The target was a YlxR domain-containing protein from Bacillota.

Target sequence: MKVRKMPLRKCIGCMESKPKKELIRIVRSKDGEMKLDVTGKSAGRGAYICNDMDCFKKMHKKKGLNKAFQQEVDEAIYKQLQEELIKNGE

Starting nanobody, numbered sequentially along the chain: QVKLEESGGGLVQAGRSLRLSCAASEHLDSFYSIGWFRQAPGKERESVAVIYWYGGSISYADSVKGRFTISRDNAKKTLYLQMNSLKPEDTAVYYCAAVPRGGYFKASWGQGTQVTVSS

All structures were modeled, and every effect on binding is a computed estimate that has not been tested by experiment.

The first variant changed Y to Q at position 104 in CDR3. The tyrosine had lain against target V27, S29, E33, M34 and K35 and hydrogen-bonded to the backbone of A43. The calculation strongly disfavored the mutation. No reliable pose emerged, probably because glutamine could not cover the surface that the ring had.

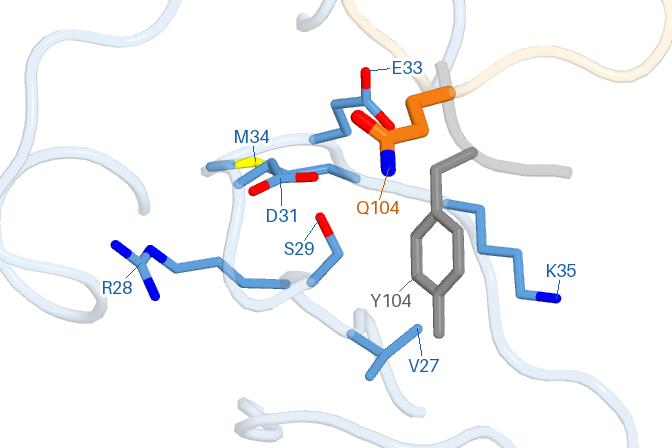
Y to Q at position 104, overlaid on the earlier pose, with the old side chain gray, the new one orange and target residues including V27, S29 and K35 blue. Dashes in these pictures mark polar contacts in a single prediction; only those that persist from model to model count as bonds in the text.

Also in CDR3, K to N at position 106 replaced a lysine that rested on target E33. This was disfavored, and the binder could not be placed with confidence. Losing a positive charge beside the glutamate may have contributed.

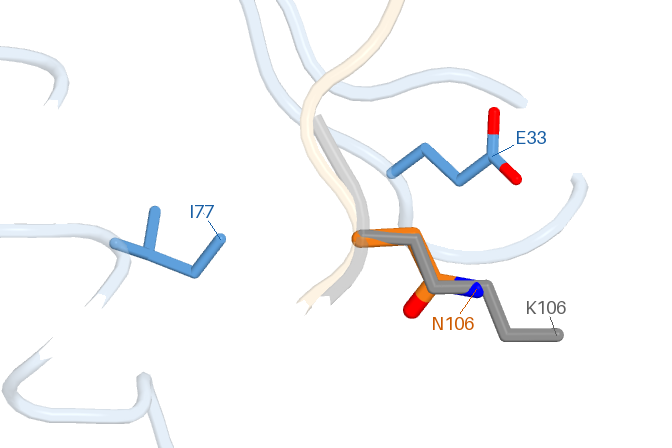
K to N at position 106, with target E33 and I77.

In CDR1, Y to R at position 32 altered a residue that only grazed target Q80. The calculation disfavored it and gave no dependable pose. So marginal a contact did not explain the loss.

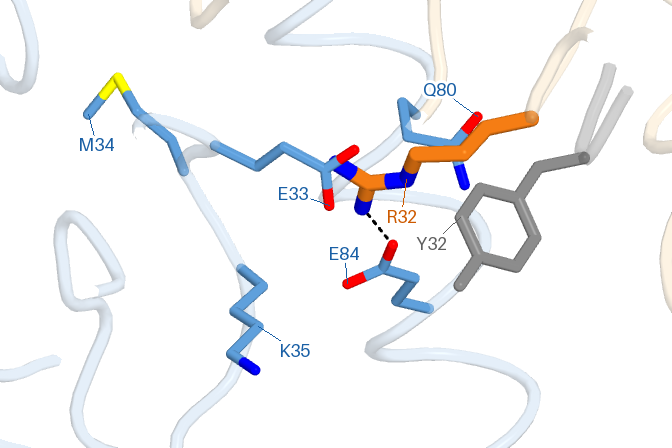
Y to R at position 32, with target residues including Q80 and E84.

The next variant paired Y to E at position 104 with F to W at position 105. Beside the tyrosine's patch, binder F105 had packed against target M34, K35, Q80, L81 and E84, with a main-chain hydrogen bond to M34. The pair was strongly disfavored and yielded no credible complex. An acid near target E33 was a plausible culprit, though this variant could not separate the two mutations.

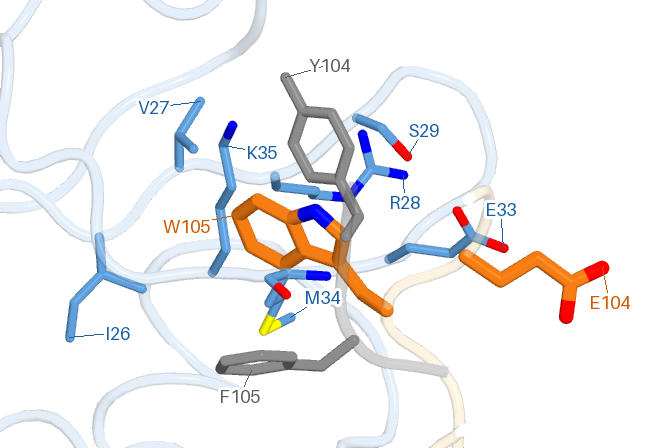
Y to E at position 104 and F to W at position 105, overlaid on the earlier pose near target V27, E33, M34 and K35.

In CDR2, S to R at position 57 replaced a serine hydrogen-bonded to target E83. The calculation favored this variant, and it became the baseline. The arginine lay along E83 and formed a salt bridge with it, so added reach and complementary charge probably accounted for the gain.

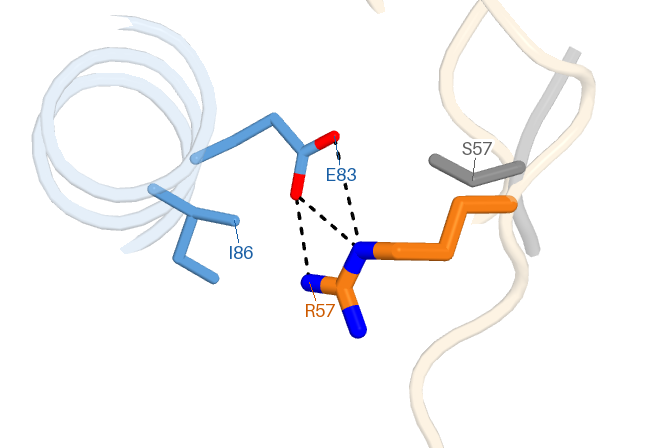
S to R at position 57, with target E83 and I86.

On that background, G to N at position 103 was combined with K to R at position 106. The CDR3 glycine had brushed target K35, while the lysine contacted target E33. This combination was strongly disfavored, with no trustworthy pose. Either mutation might have disturbed the loop, and keeping the positive charge was evidently not enough.

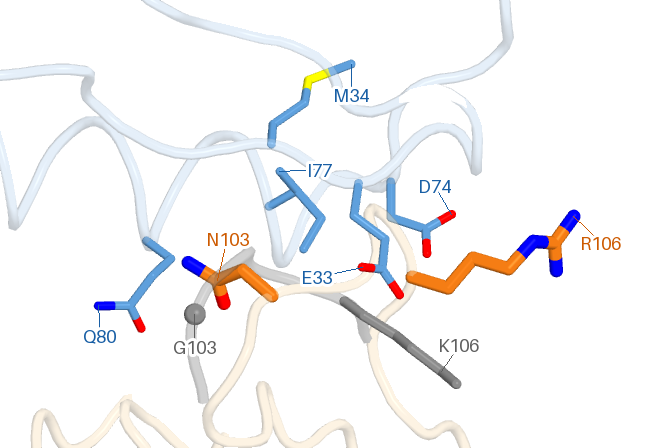
G to N at position 103 and K to R at position 106, overlaid on the earlier pose near target E33, M34 and I77.

F to V at position 105 shortened the side chain lying between target strand residues M34 and K35 and helix residues Q80, L81 and E84. The calculation disfavored it heavily. No convincing pose remained, presumably because valine was too short to span the strand and helix.

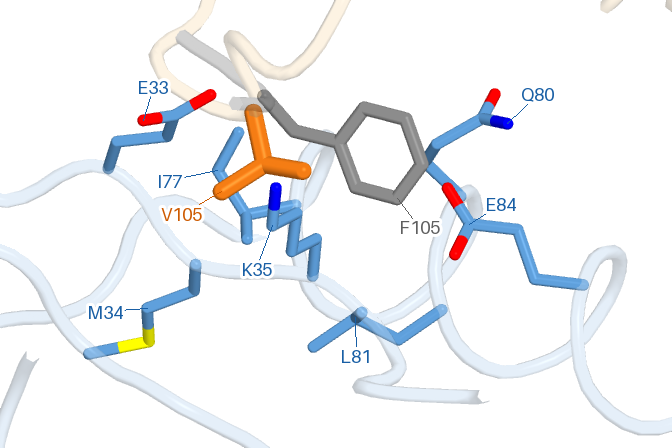
F to V at position 105, with target residues including M34, Q80 and L81.

Y to W at position 32 enlarged the ring at the edge of target Q80. The calculation was essentially indifferent, and the baseline kept its tyrosine. Tryptophan also only skimmed Q80, suggesting that another aromatic was tolerated here but had little to add.

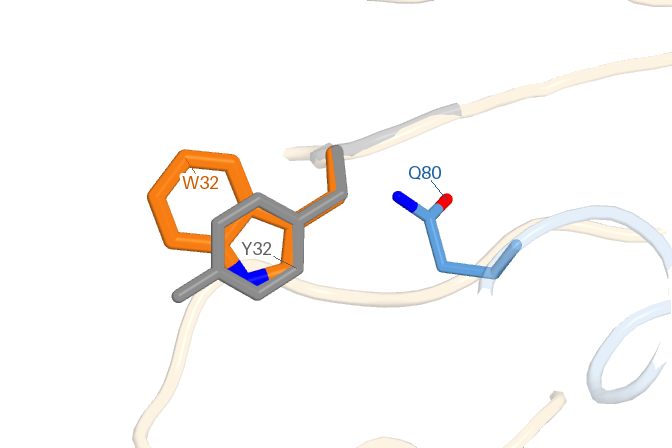
Y to W at position 32, with target Q80.

Next came Y to L at position 52 in CDR2. In the baseline, this tyrosine lay on target Q80 and E83 and hydrogen-bonded to the backbone of K79. The variant was disfavored. Leucine kept the packing partners but lost the bond, and the pose shifted. Binder Y32 gained contacts with target Q80 and E84, and binder W53 with E84, while binder S33 and V99 let go of Q80 and binder Y104 left target V27. The ring may have helped set the binding orientation.

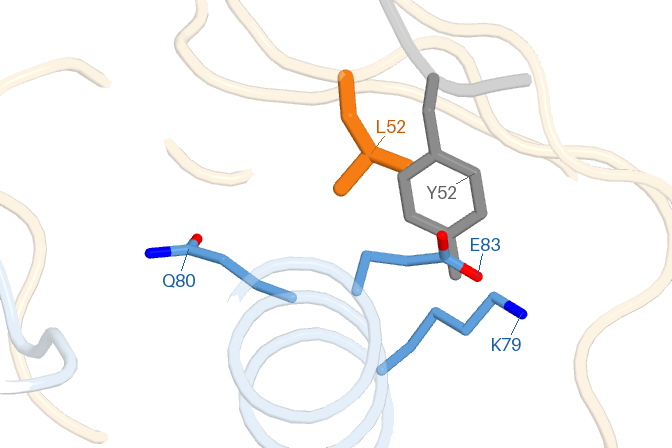
Y to L at position 52, with target K79, Q80 and E83.

Y to S at position 52 put a small polar group against the same three target residues. This too was disfavored by the calculation. Serine reached only E83, and although binder Y32 engaged target Q80 and E84, binder A107 lost target D74 and I77. Serine probably left too much of the helix uncovered.

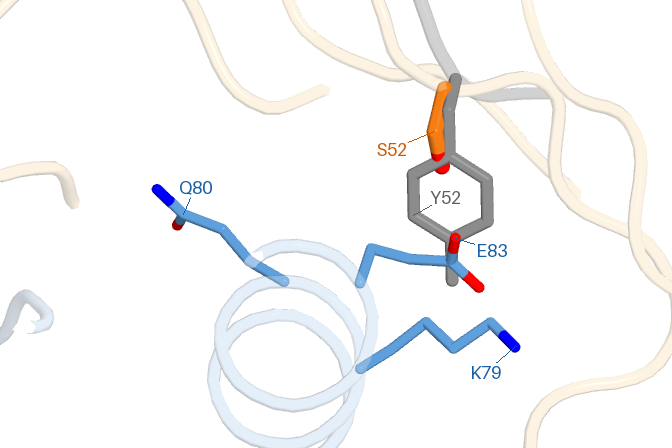
Y to S at position 52, with target K79, Q80 and E83.

Y to E at position 52 exchanged that ring, with its contacts to target K79, Q80 and E83, for an acid. It was strongly disfavored and had no reliable pose. Repulsion from E83 likely compounded the loss of the ring.

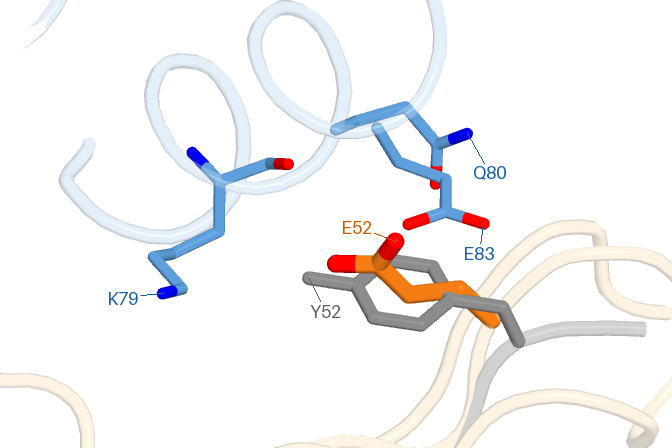
Y to E at position 52, overlaid on the earlier pose near target K79, Q80 and E83.

In CDR3, V to Y at position 99 replaced a compact residue touching target Q80. The calculation disfavored the change by a wide margin and could not settle on a complex. There was probably no room for a ring.

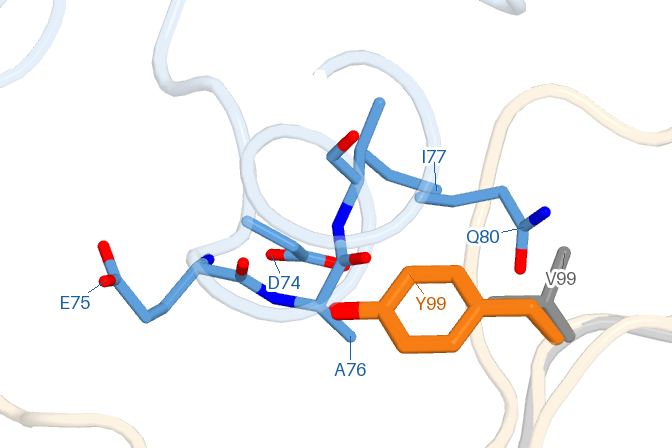
V to Y at position 99, overlaid on the earlier pose near target A76, I77 and Q80.

Y to G at position 104 removed the side chain that covered target V27, S29 and E33 through K35. The variant was strongly disfavored. As with glutamine, no dependable pose was found, again pointing to a need for a broad ring.

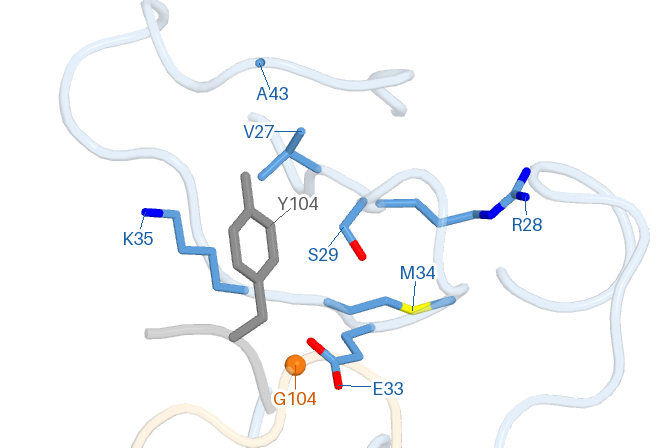
Y to G at position 104, overlaid on the earlier pose near target V27, S29, K35 and A43.

In CDR1, S to Y at position 33 replaced a hydrogen-bond partner of target Q80. This was heavily disfavored, leaving the binder's placement uncertain. Tyrosine carries its hydroxyl much farther out, and its ring likely crowded the helix.

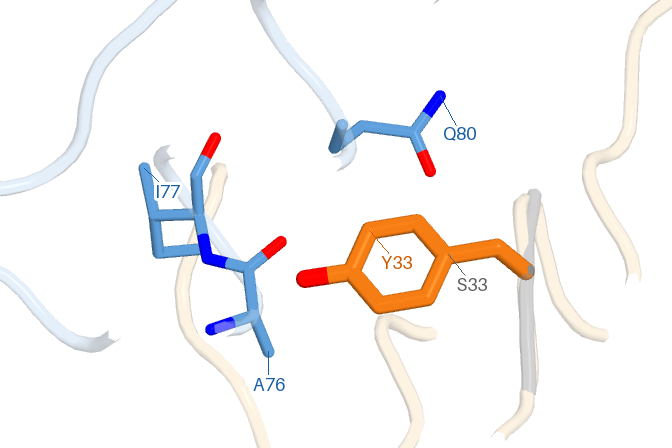
S to Y at position 33, overlaid on the earlier pose near target A76, I77 and Q80.

F to W at position 105 was then made alone, where phenylalanine bridged target M34 and K35 to Q80, L81 and E84. The calculation disfavored it. Tryptophan kept those contacts and the main-chain bond and added target L36 and I77, but binder A107 lost I77. The larger ring may have displaced its neighbor from a site that was already well filled.

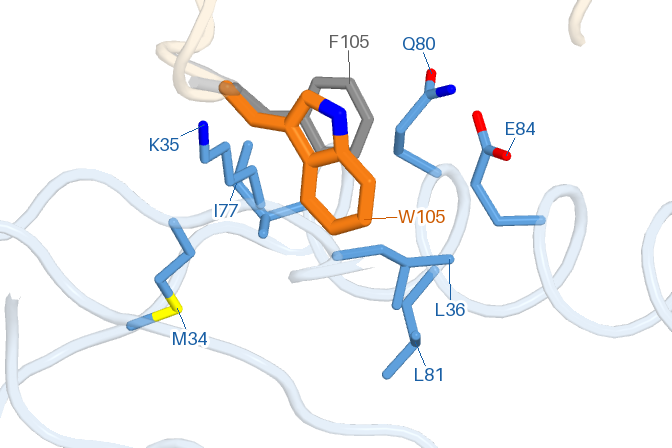
F to W at position 105, with target residues including M34, L36, I77 and L81.

Y to W at position 104 enlarged the ring on target V27, S29 and E33 through K35, where tyrosine also bonded to the A43 backbone. Favored by the calculation, this mutation joined R57 in the baseline. Tryptophan gave up the hydrogen bond but kept the packing and extended it to target R28, suggesting that aromatic surface mattered more than that bond.

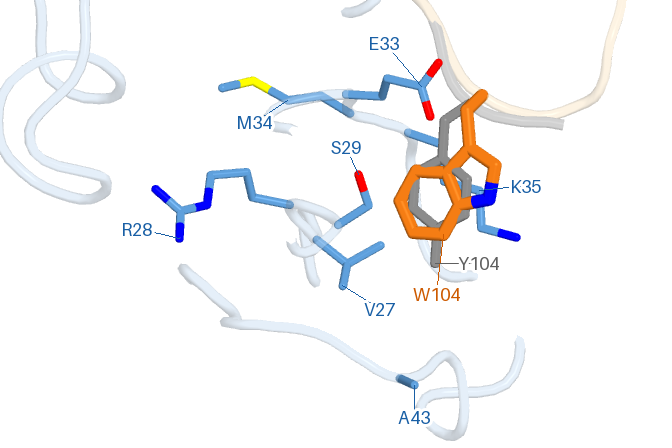
Y to W at position 104, with target residues including V27, R28, S29 and A43.

Y to F at position 52 came together with G to P at position 103. The tyrosine had contacted target Q80, E83 and the K79 backbone, whereas the glycine scarcely met target K35. The calculation favored the pair, and both were kept. Phenylalanine lost the hydrogen bond but packed against K79, Q80 and E83, and proline still only brushed K35. Binder S59 regained a hydrogen bond to target K79 seen in the starting design, and binder K106 came away from target E33. The ring may have seated better, or proline may have stiffened CDR3, but neither mutation was tested alone.

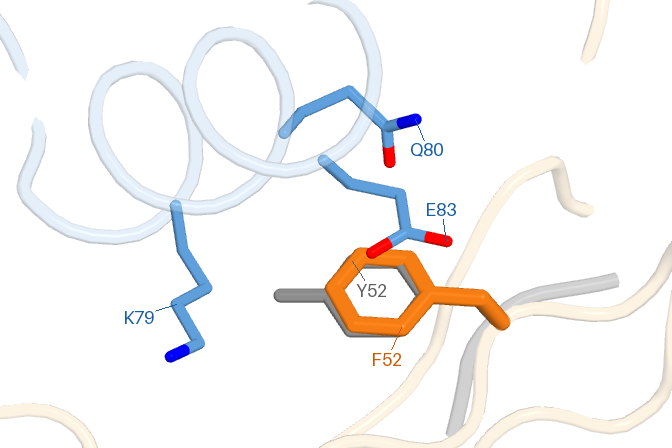
Y to F at position 52, with target K79, Q80 and E83.

That variant, carrying F52, R57, P103 and W104, was the best overall. The calculation strongly favored it over the starting design and predicted its interface with confidence.

Final sequence: QVKLEESGGGLVQAGRSLRLSCAASEHLDSFYSIGWFRQAPGKERESVAVIFWYGGRISYADSVKGRFTISRDNAKKTLYLQMNSLKPEDTAVYYCAAVPRGPWFKASWGQGTQVTVSS

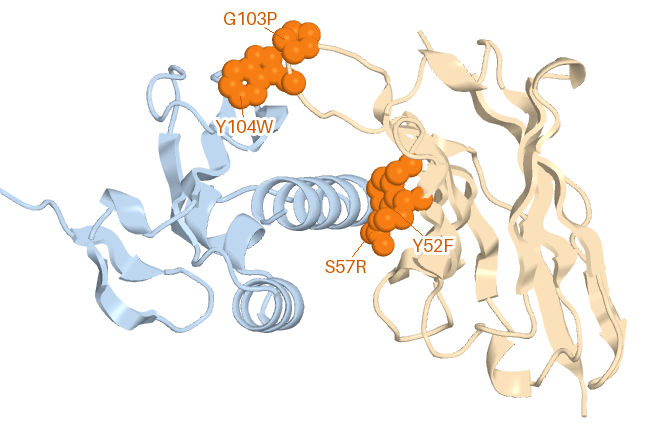
The final complex, with the target pale blue, the binder pale orange and the side chains that differ from the start as orange spheres.

Overall, the predictions favored a binder that held both the target's strands around V27 to K35 and its helix around K79 to E84. Binder position 104 called for a broad aromatic, with tryptophan the best tried, while position 105 preferred phenylalanine to either valine or tryptophan. Along the helix, the models favored an aromatic ring at binder position 52 and an arginine at 57 to pair with target E83. Phenylalanine at 52 and proline at 103 were supported only as a pair.

The predictions argued against removing the binder's rings at 52, 104 or 105, placing acids near target E83 and probably E33, or forcing bulky rings into binder positions 33 and 99, where small residues met target Q80. They also supported leaving binder position 32 aromatic and 106 as lysine, although the contacts did not fully explain why.